The target is an autophagy-related protein from Steinernema, possibly a single domain of it: MSSFTPFKKLHSLEKRKSLHEELTRNCPDSFPVICEKSSSSTMPHLVKPRFVVKGKLTVGNFIRHVRARLALTEEETIFVFVKNTIPQMTTTIGELYYKHAEEDGFLYMTYQEESVYGN

The starting binder is a nanobody, numbered sequentially along its chain: EVQLVESGGGLVQAGESLRLSCAASGSLSNIFLMGWYRQPPGKQREGVAAILGRDLIVYAESVKGRFAISKANAKNTVYLQMNSLRPEDTAVYYCKVLIRGTAYWGQGTQVTVSS

This is the structural model for those sequences.
């Protein structure tokens, strides 16, 4: 059972812009990311879907942070999507942010379990 | 309350170079992004190069090794040096800044590269 509300529905555009300004005011090397469960996934929702990460962090290392927040075992694998594509593990958050951040200043990602794509 | 003035576009032959500049003025506290996007004929606007946060530089793959972005902080100006230009670099080039969660765009400057 979930009482989850997506970040974009929880906050208006103006509020999300204000949150971006707040998050980046004193941390110019940090990039705001929202990572939420894909609608087609059966995985649990992240309790804290907002991440503030360094731009040089790779996607591979970012996924380790997502796995930790989900308390996943070694046997559990997830994919992360940006704009319906799976980024390369060596791509940096800064590169993804530049290419895909939305008008509110946030980079949006989704996660999903491997078994949906491994079939 | 933020104004962007772009310059440096034009018509050149393939293999030549251009340098674009974009000067920002107005209420400029907390600039998070200064950079360049382009819109090729009949296509959607795409990223070219940007300086994010303090000094993180990013490029689109199609321009790596040919284009160089830089800035002059005292002038709040960002530059795009475009070398080895190709016909596919033909586009309207737009300057963008992101300040306090709000994006501001320049009016655009045409770059045309003939074969």
């Amino acid at each position: 059972m979930s009482s989850f509300t997506p970040f974009k529905k929880l906050h208006s555009l103006e509020k999300r812009k204000s949150l971006h300004e707040e998050l980046t005011r004193n941390c110019p090397d940090s990039f705001p990311v929202i990572c939420e469960k894909s609608s087609s996934s059966t995985m649990p929702h992240l309790v804290k879907p907002r991440f503030v990460v360094k731009g040089k962090l790779t996607v591979g290392n970012f996924i380790r942070h997502v796995r930790a927040r989900l308390a996943l075992t070694e046997e559990e694998t997830i994919f992360v999507f940006v704009k319906n594509t799976i980024p390369q593990m060596t791509t940096t958050i800064g590169e993804l942010y530049y290419k895909h951040a939305e008008e509110d200043g946030f980079l949006y990602m989704t996660y999903q379990e491997e078994s949906v794509y491994g079939n | 309350e933020v104004q962007l003035v772009e310059s440096g576009g034009g018509l050149v032959q393939a293999g030549e170079s251009l340098r674009l500049s974009c000067a920002a003025s107005g209420s400029l506290s907390n600039i998070f992004l200064m950079g360049w996007y382009r819109q090729p004929p009949g296509k959607q606007r795409e990223g070219v190069a940007a300086i994010l946060g303090r000094d993180l530089i990013v490029y689109a793959e199609s321009v790596k090794g040919r284009f160089a972005i830089s800035k002059a902080n005292a002038k709040n100006t960002v530059y795009l040096q475009m070398n080895s230009l190709r016909p596919e670099d033909t586009a309207v080039y737009y300057c963008k800044v992101l300040i306090r969660g709000t994006a501001y765009w320049g009016q655009g400057t045409q770059v045309t590269v003939s074969s």

Every structure and effect here is predicted, and none comes from measurement.

The binder's framework and CDR2 surround target Tyr98, and CDR2 also reaches target Asp29, Phe31 and Lys56. CDR1 rests against target His20, Thr24, Phe31 and Tyr97, while CDR3 meets target Glu21. Edits are made to the binder's running best, initially this design.

## Design 1

Is binding weaker or stronger with leucine 52 to tryptophan?

Result: Much weaker, by prediction. Leu52 in CDR2 lies against target Phe31 and Gly94. Tryptophan yields no reliable docking, perhaps because its double ring is too bulky here.

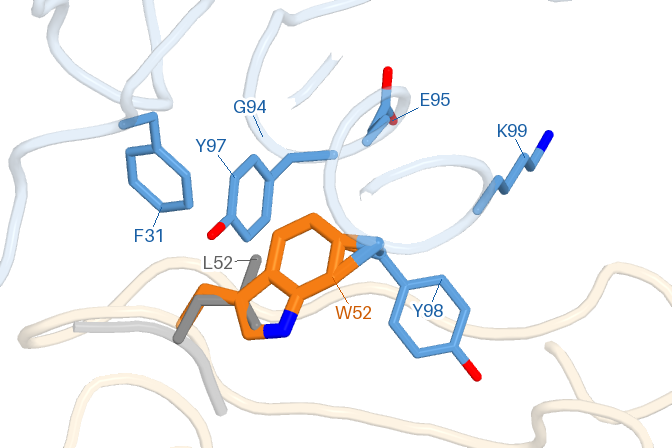
Leucine 52 to tryptophan near target Phe31 and Gly94, with the old side chain gray, the new orange and target residues blue. Here and below, any dashes link polar atoms that lie close in one sampled model; the text goes by what most predictions agree on, which may be fewer bonds.

## Design 2

Are leucine 52 to isoleucine and threonine 102 to aspartate together harmful or helpful?

Result: Very harmful, as modelled. Leu52 contacts target Phe31 and Gly94, and Thr102 in CDR3 grazes target Lys17. The edited binder has no dependable placement, and either the earlier branching or the new charge could be responsible.

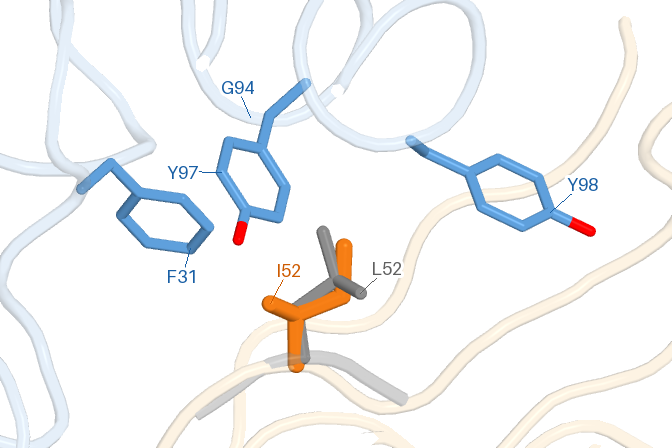
Leucine 52 to isoleucine near target Phe31 and Gly94.

## Design 3

Any binding penalty from aspartate 55 to glutamate?

Result: None is predicted, and no bonus either. Asp55 in CDR2 sits near the like-charged target Asp29. Glutamate keeps that charge and merely brushes the same residue.

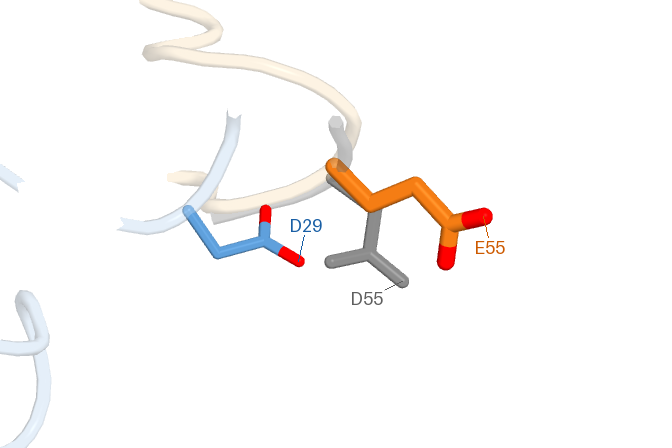
Aspartate 55 to glutamate near target Asp29.

## Design 4

Should leucine 56 to valine be avoided?

Result: Yes, predicted binding drops. Leu56 in CDR2 touches target Phe31, Gly55 and Lys56. Valine gives no trustworthy docking and may be too short to span them.

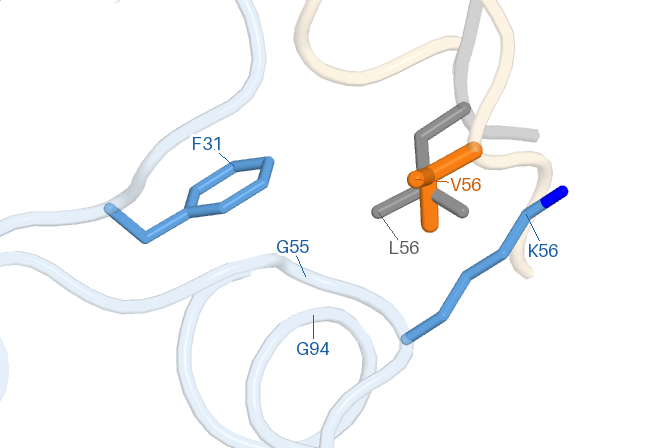
Leucine 56 to valine near target Phe31, Gly55 and Lys56.

## Design 5

Is binding weaker or stronger with asparagine 30 to phenylalanine?

Result: Neither, by prediction. Asn30 in CDR1 skims target Glu21, Thr24 and Arg25, whereas phenylalanine leans on target Pro28. Binder Leu52 trades target Gly94 for Tyr97, and the shifts appear to balance.

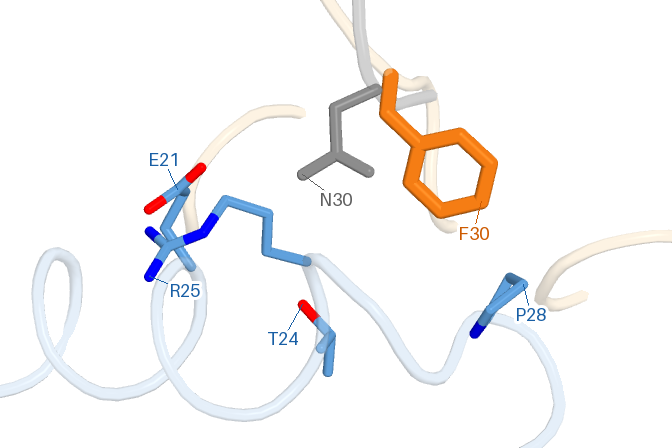
Asparagine 30 to phenylalanine near target Thr24, Arg25 and Pro28.

## Design 6

Is phenylalanine 32 to methionine harmful or helpful?

Result: Helpful, as modelled, and it becomes the running best. In CDR1, methionine keeps the ring's contacts with target His20, Thr24 and Phe31 but leaves Tyr97, which binder Leu98 now meets. Binder Gly101 gains a backbone hydrogen bond to target His20, though binder Arg54 and Leu56 lose some packing. The flexible side chain may let CDR3 settle closer.

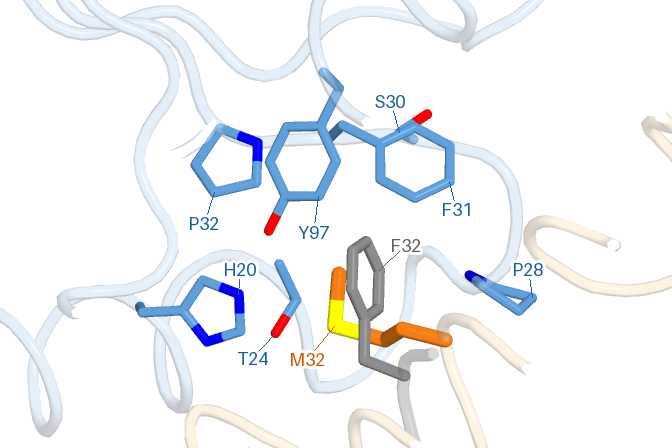
Phenylalanine 32 to methionine near target His20, Thr24, Phe31 and Tyr97.

## Design 7

Any binding penalty from leucine 56 to histidine?

Result: Neither penalty nor bonus is expected, so leucine stays. Histidine preserves the contacts with target Gly55 and Lys56 and adds Thr92, without evident benefit.

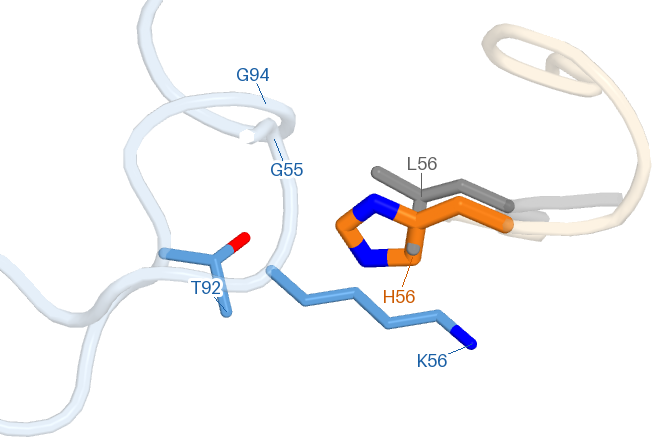
Leucine 56 to histidine near target Gly55, Lys56 and Thr92.

## Design 8

Should leucine 52 to methionine with alanine 103 to histidine be avoided?

Result: No, the pair boosts predicted binding, and both edits carry forward. Met52 keeps target Phe31 and Tyr98 but leaves Gly94. In CDR3, His103 brushes target Glu103, where alanine had no lasting contact. Binder Arg54 regains packing against target Asp29, while binder Tyr37 and Gly101 lose hydrogen bonds and Arg100 leaves target Glu21. These mixed changes do not explain the gain or single out either edit.

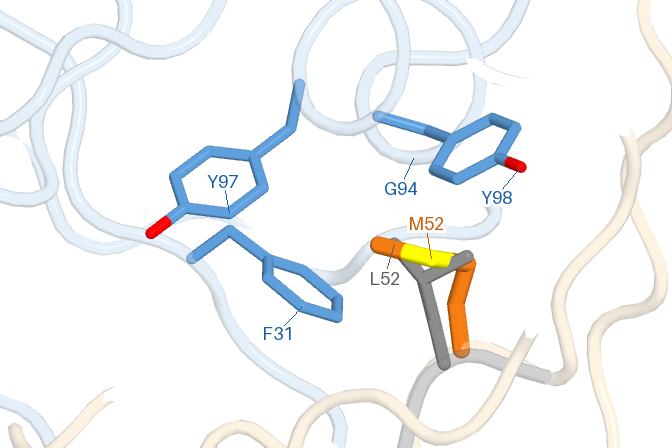
Leucine 52 to methionine near target Phe31, Gly94 and Tyr98.

## Design 9

Is binding weaker or stronger with asparagine 30 to glycine?

Result: Neither, as computed. Asn30 now hydrogen-bonds to the backbone of target Arg25 and touches Pro28. Glycine gives up both, suggesting that they contribute little.

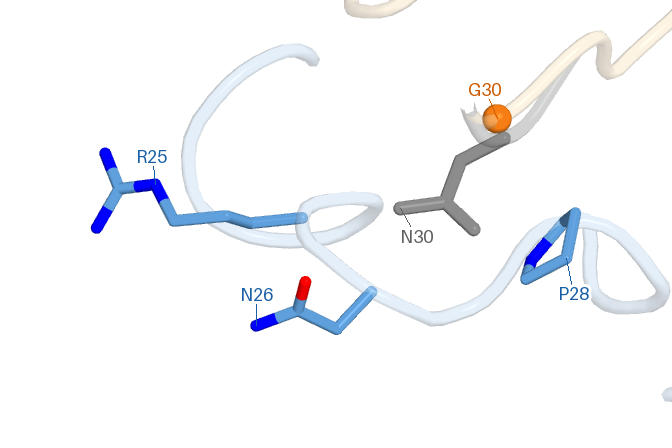
Asparagine 30 to glycine near target Arg25 and Pro28.

## Design 10

Are leucine 56 to histidine and arginine 100 to leucine together harmful or helpful?

Result: Helpful, by prediction, and both join the running best. His56 retains leucine's contacts and adds hydrogen bonds to target Thr92 and the Gly55 backbone. In CDR3, Leu100 replaces a positive charge near target Arg25 with packing against Glu21 and Arg25, and binder Gly101 recovers its bond to target His20. Histidine alone was neutral earlier, hinting that relieved repulsion matters, but this design cannot separate the edits.

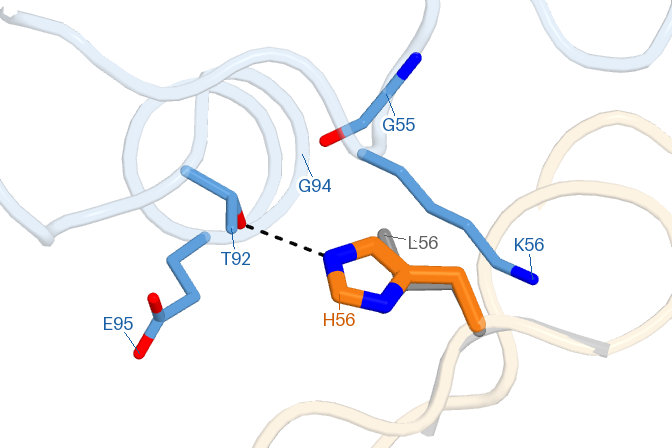
Leucine 56 to histidine near target Gly55, Lys56 and Thr92.

## Design 11

Any binding penalty from valine 58 to histidine?

Result: Yes, a large predicted penalty. Val58 in CDR2 nestles against target Glu95 and Tyr98. Histidine leaves the docking uncertain, possibly because a larger, polar ring crowds this helix.

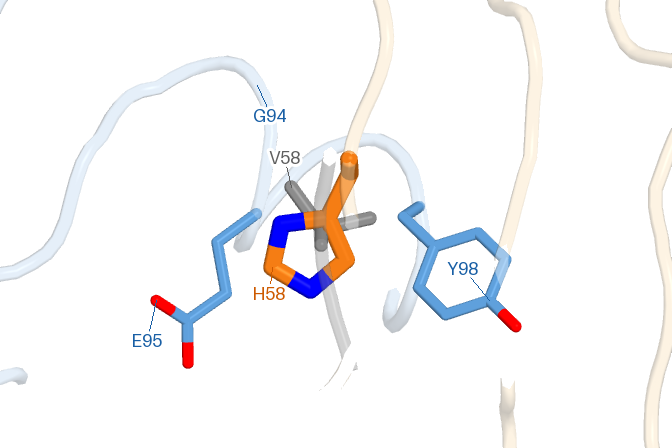
Valine 58 to histidine near target Glu95 and Tyr98.

## Design 12

Should glycine 53 to alanine with glycine 101 to serine be avoided?

Result: Yes, predicted binding drops sharply. Gly53 in CDR2 skims target Pro28, Asp29 and Phe31, and the Gly101 backbone bonds to target His20. No convincing complex emerges after the edits. Either loop may need glycine's small size or backbone freedom.

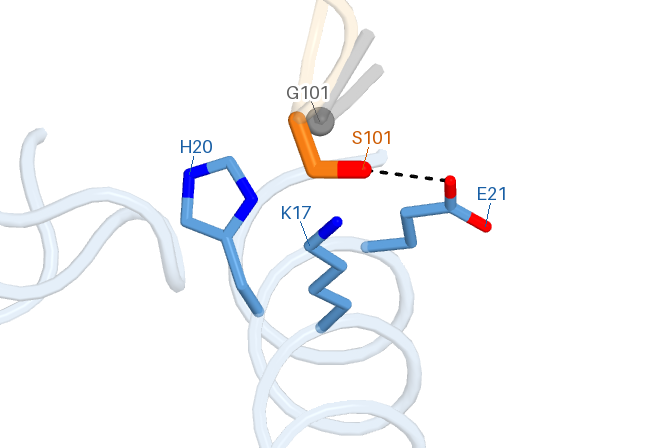
Glycine 101 to serine near target Lys17, His20 and Glu21.

## Design 13

Is binding weaker or stronger with histidine 56 to asparagine and histidine 103 to tyrosine?

Result: Much weaker, as modelled. Asn56 keeps the bond to the target's Gly55 backbone and contact with Lys56, but loses Thr92. Tyr103 extends histidine's faint touch on target Glu103 to neighbours including Tyr97. Losing Thr92 may hurt, though neither edit is isolated.

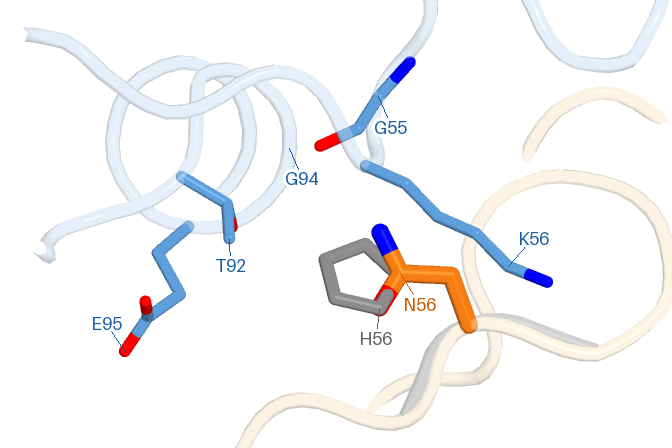
Histidine 56 to asparagine near target Gly55, Lys56 and Thr92.

## Design 14

Is histidine 56 to tyrosine harmful or helpful?

Result: Very harmful, by prediction. Tyrosine retains the packing and the bond to target Thr92, but loses the bond to the Gly55 backbone. Binder Asp55 loses its salt bridge to target Lys56, and binder Asn30 its bond to target Arg25, though binder Tyr37 regains one to target Tyr98. The longer side chain may displace CDR2.

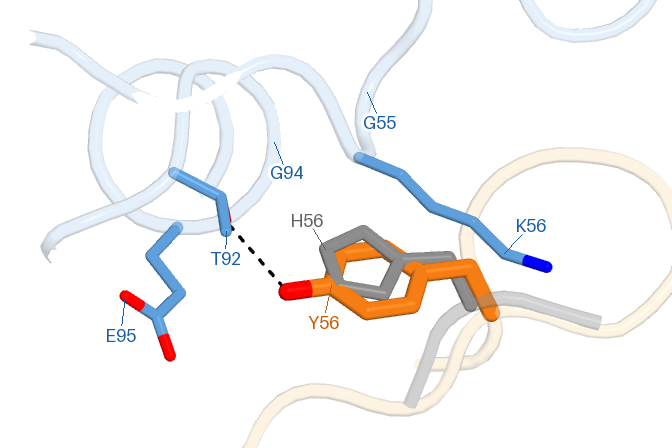
Histidine 56 to tyrosine near target Gly55, Lys56 and Thr92.

## Design 15

Any binding penalty from methionine 52 to leucine with histidine 56 to glutamate?

Result: Yes, a heavy one is predicted. Met52 now reaches target Phe31, Gly94, Tyr97 and Tyr98, whereas leucine misses both tyrosines. Glu56 still bonds to target Thr92 but no longer packs against it, and its bond to the target backbone moves from Gly55 to Lys56. Either edit could account for the drop.

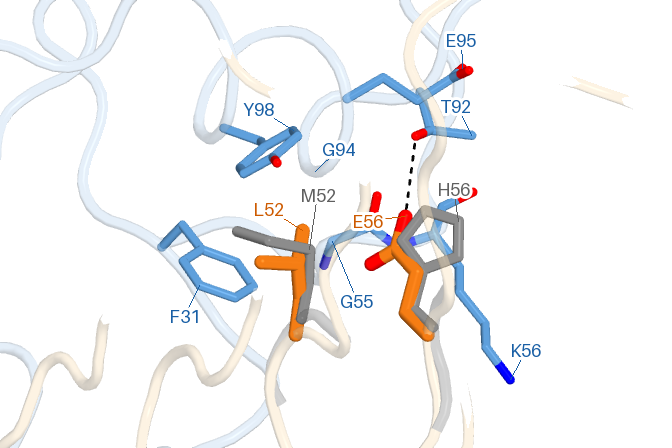
Histidine 56 to glutamate and methionine 52 to leucine near target Phe31, Lys56, Thr92 and Tyr98.

## Design 16

Should leucine 100 to proline be avoided?

Result: No, it boosts predicted binding and is kept. Proline retains leucine's contacts with target Glu21 and Arg25 and adds Thr24. Binder Asn30 switches its bonding from the target's Arg25 backbone to those of Thr24 and Cys27, and binder Tyr37 bonds to the target's Tyr98 backbone. Proline's ring may steady CDR3 against the helix.

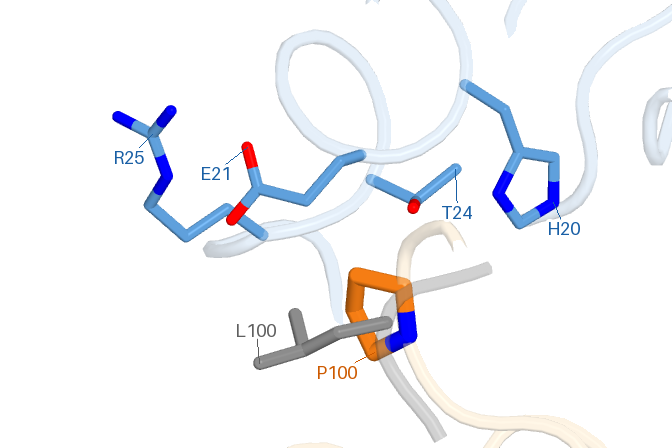
Leucine 100 to proline near target Glu21, Thr24 and Arg25.

## What the target wants

Design 16 is the overall best, with a confidently modelled interface and far stronger predicted binding than the start: EVQLVESGGGLVQAGESLRLSCAASGSLSNIMLMGWYRQPPGKQREGVAAIMGRDHIVYAESVKGRFAISKANAKNTVYLQMNSLRPEDTAVYYCKVLIPGTHYWGQGTQVTVSS

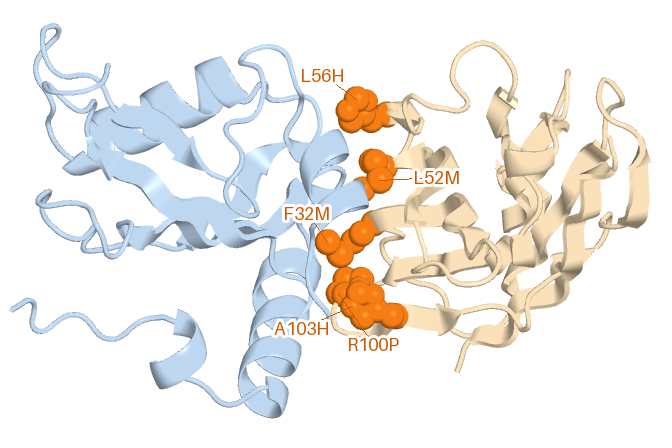
The final complex, target pale blue and binder pale orange, with side chains that differ from the start as orange spheres.

The predictions favor keeping binder Trp36, Tyr37, Val48, Ala49, Ala50 and Val58 around target Tyr98, and binder Arg54 paired with target Asp29. Flanking target Phe31, they favor flexible, nonpolar methionine at binder position 32 and probably 52, where it arrived together with His103. At binder position 56, histidine can bond to both target Gly55 and Thr92, although alone it only matched leucine. At binder position 100, compact, uncharged proline suits the helix bearing target Arg25, while binder position 30 tolerates very different sizes.

The predictions argue against tryptophan at binder position 52, valine or tyrosine at 56, and histidine at 58. Isoleucine at 52, asparagine or glutamate at 56, and replacing Gly53 or Gly101 are also suspect, though each was tried only alongside another edit.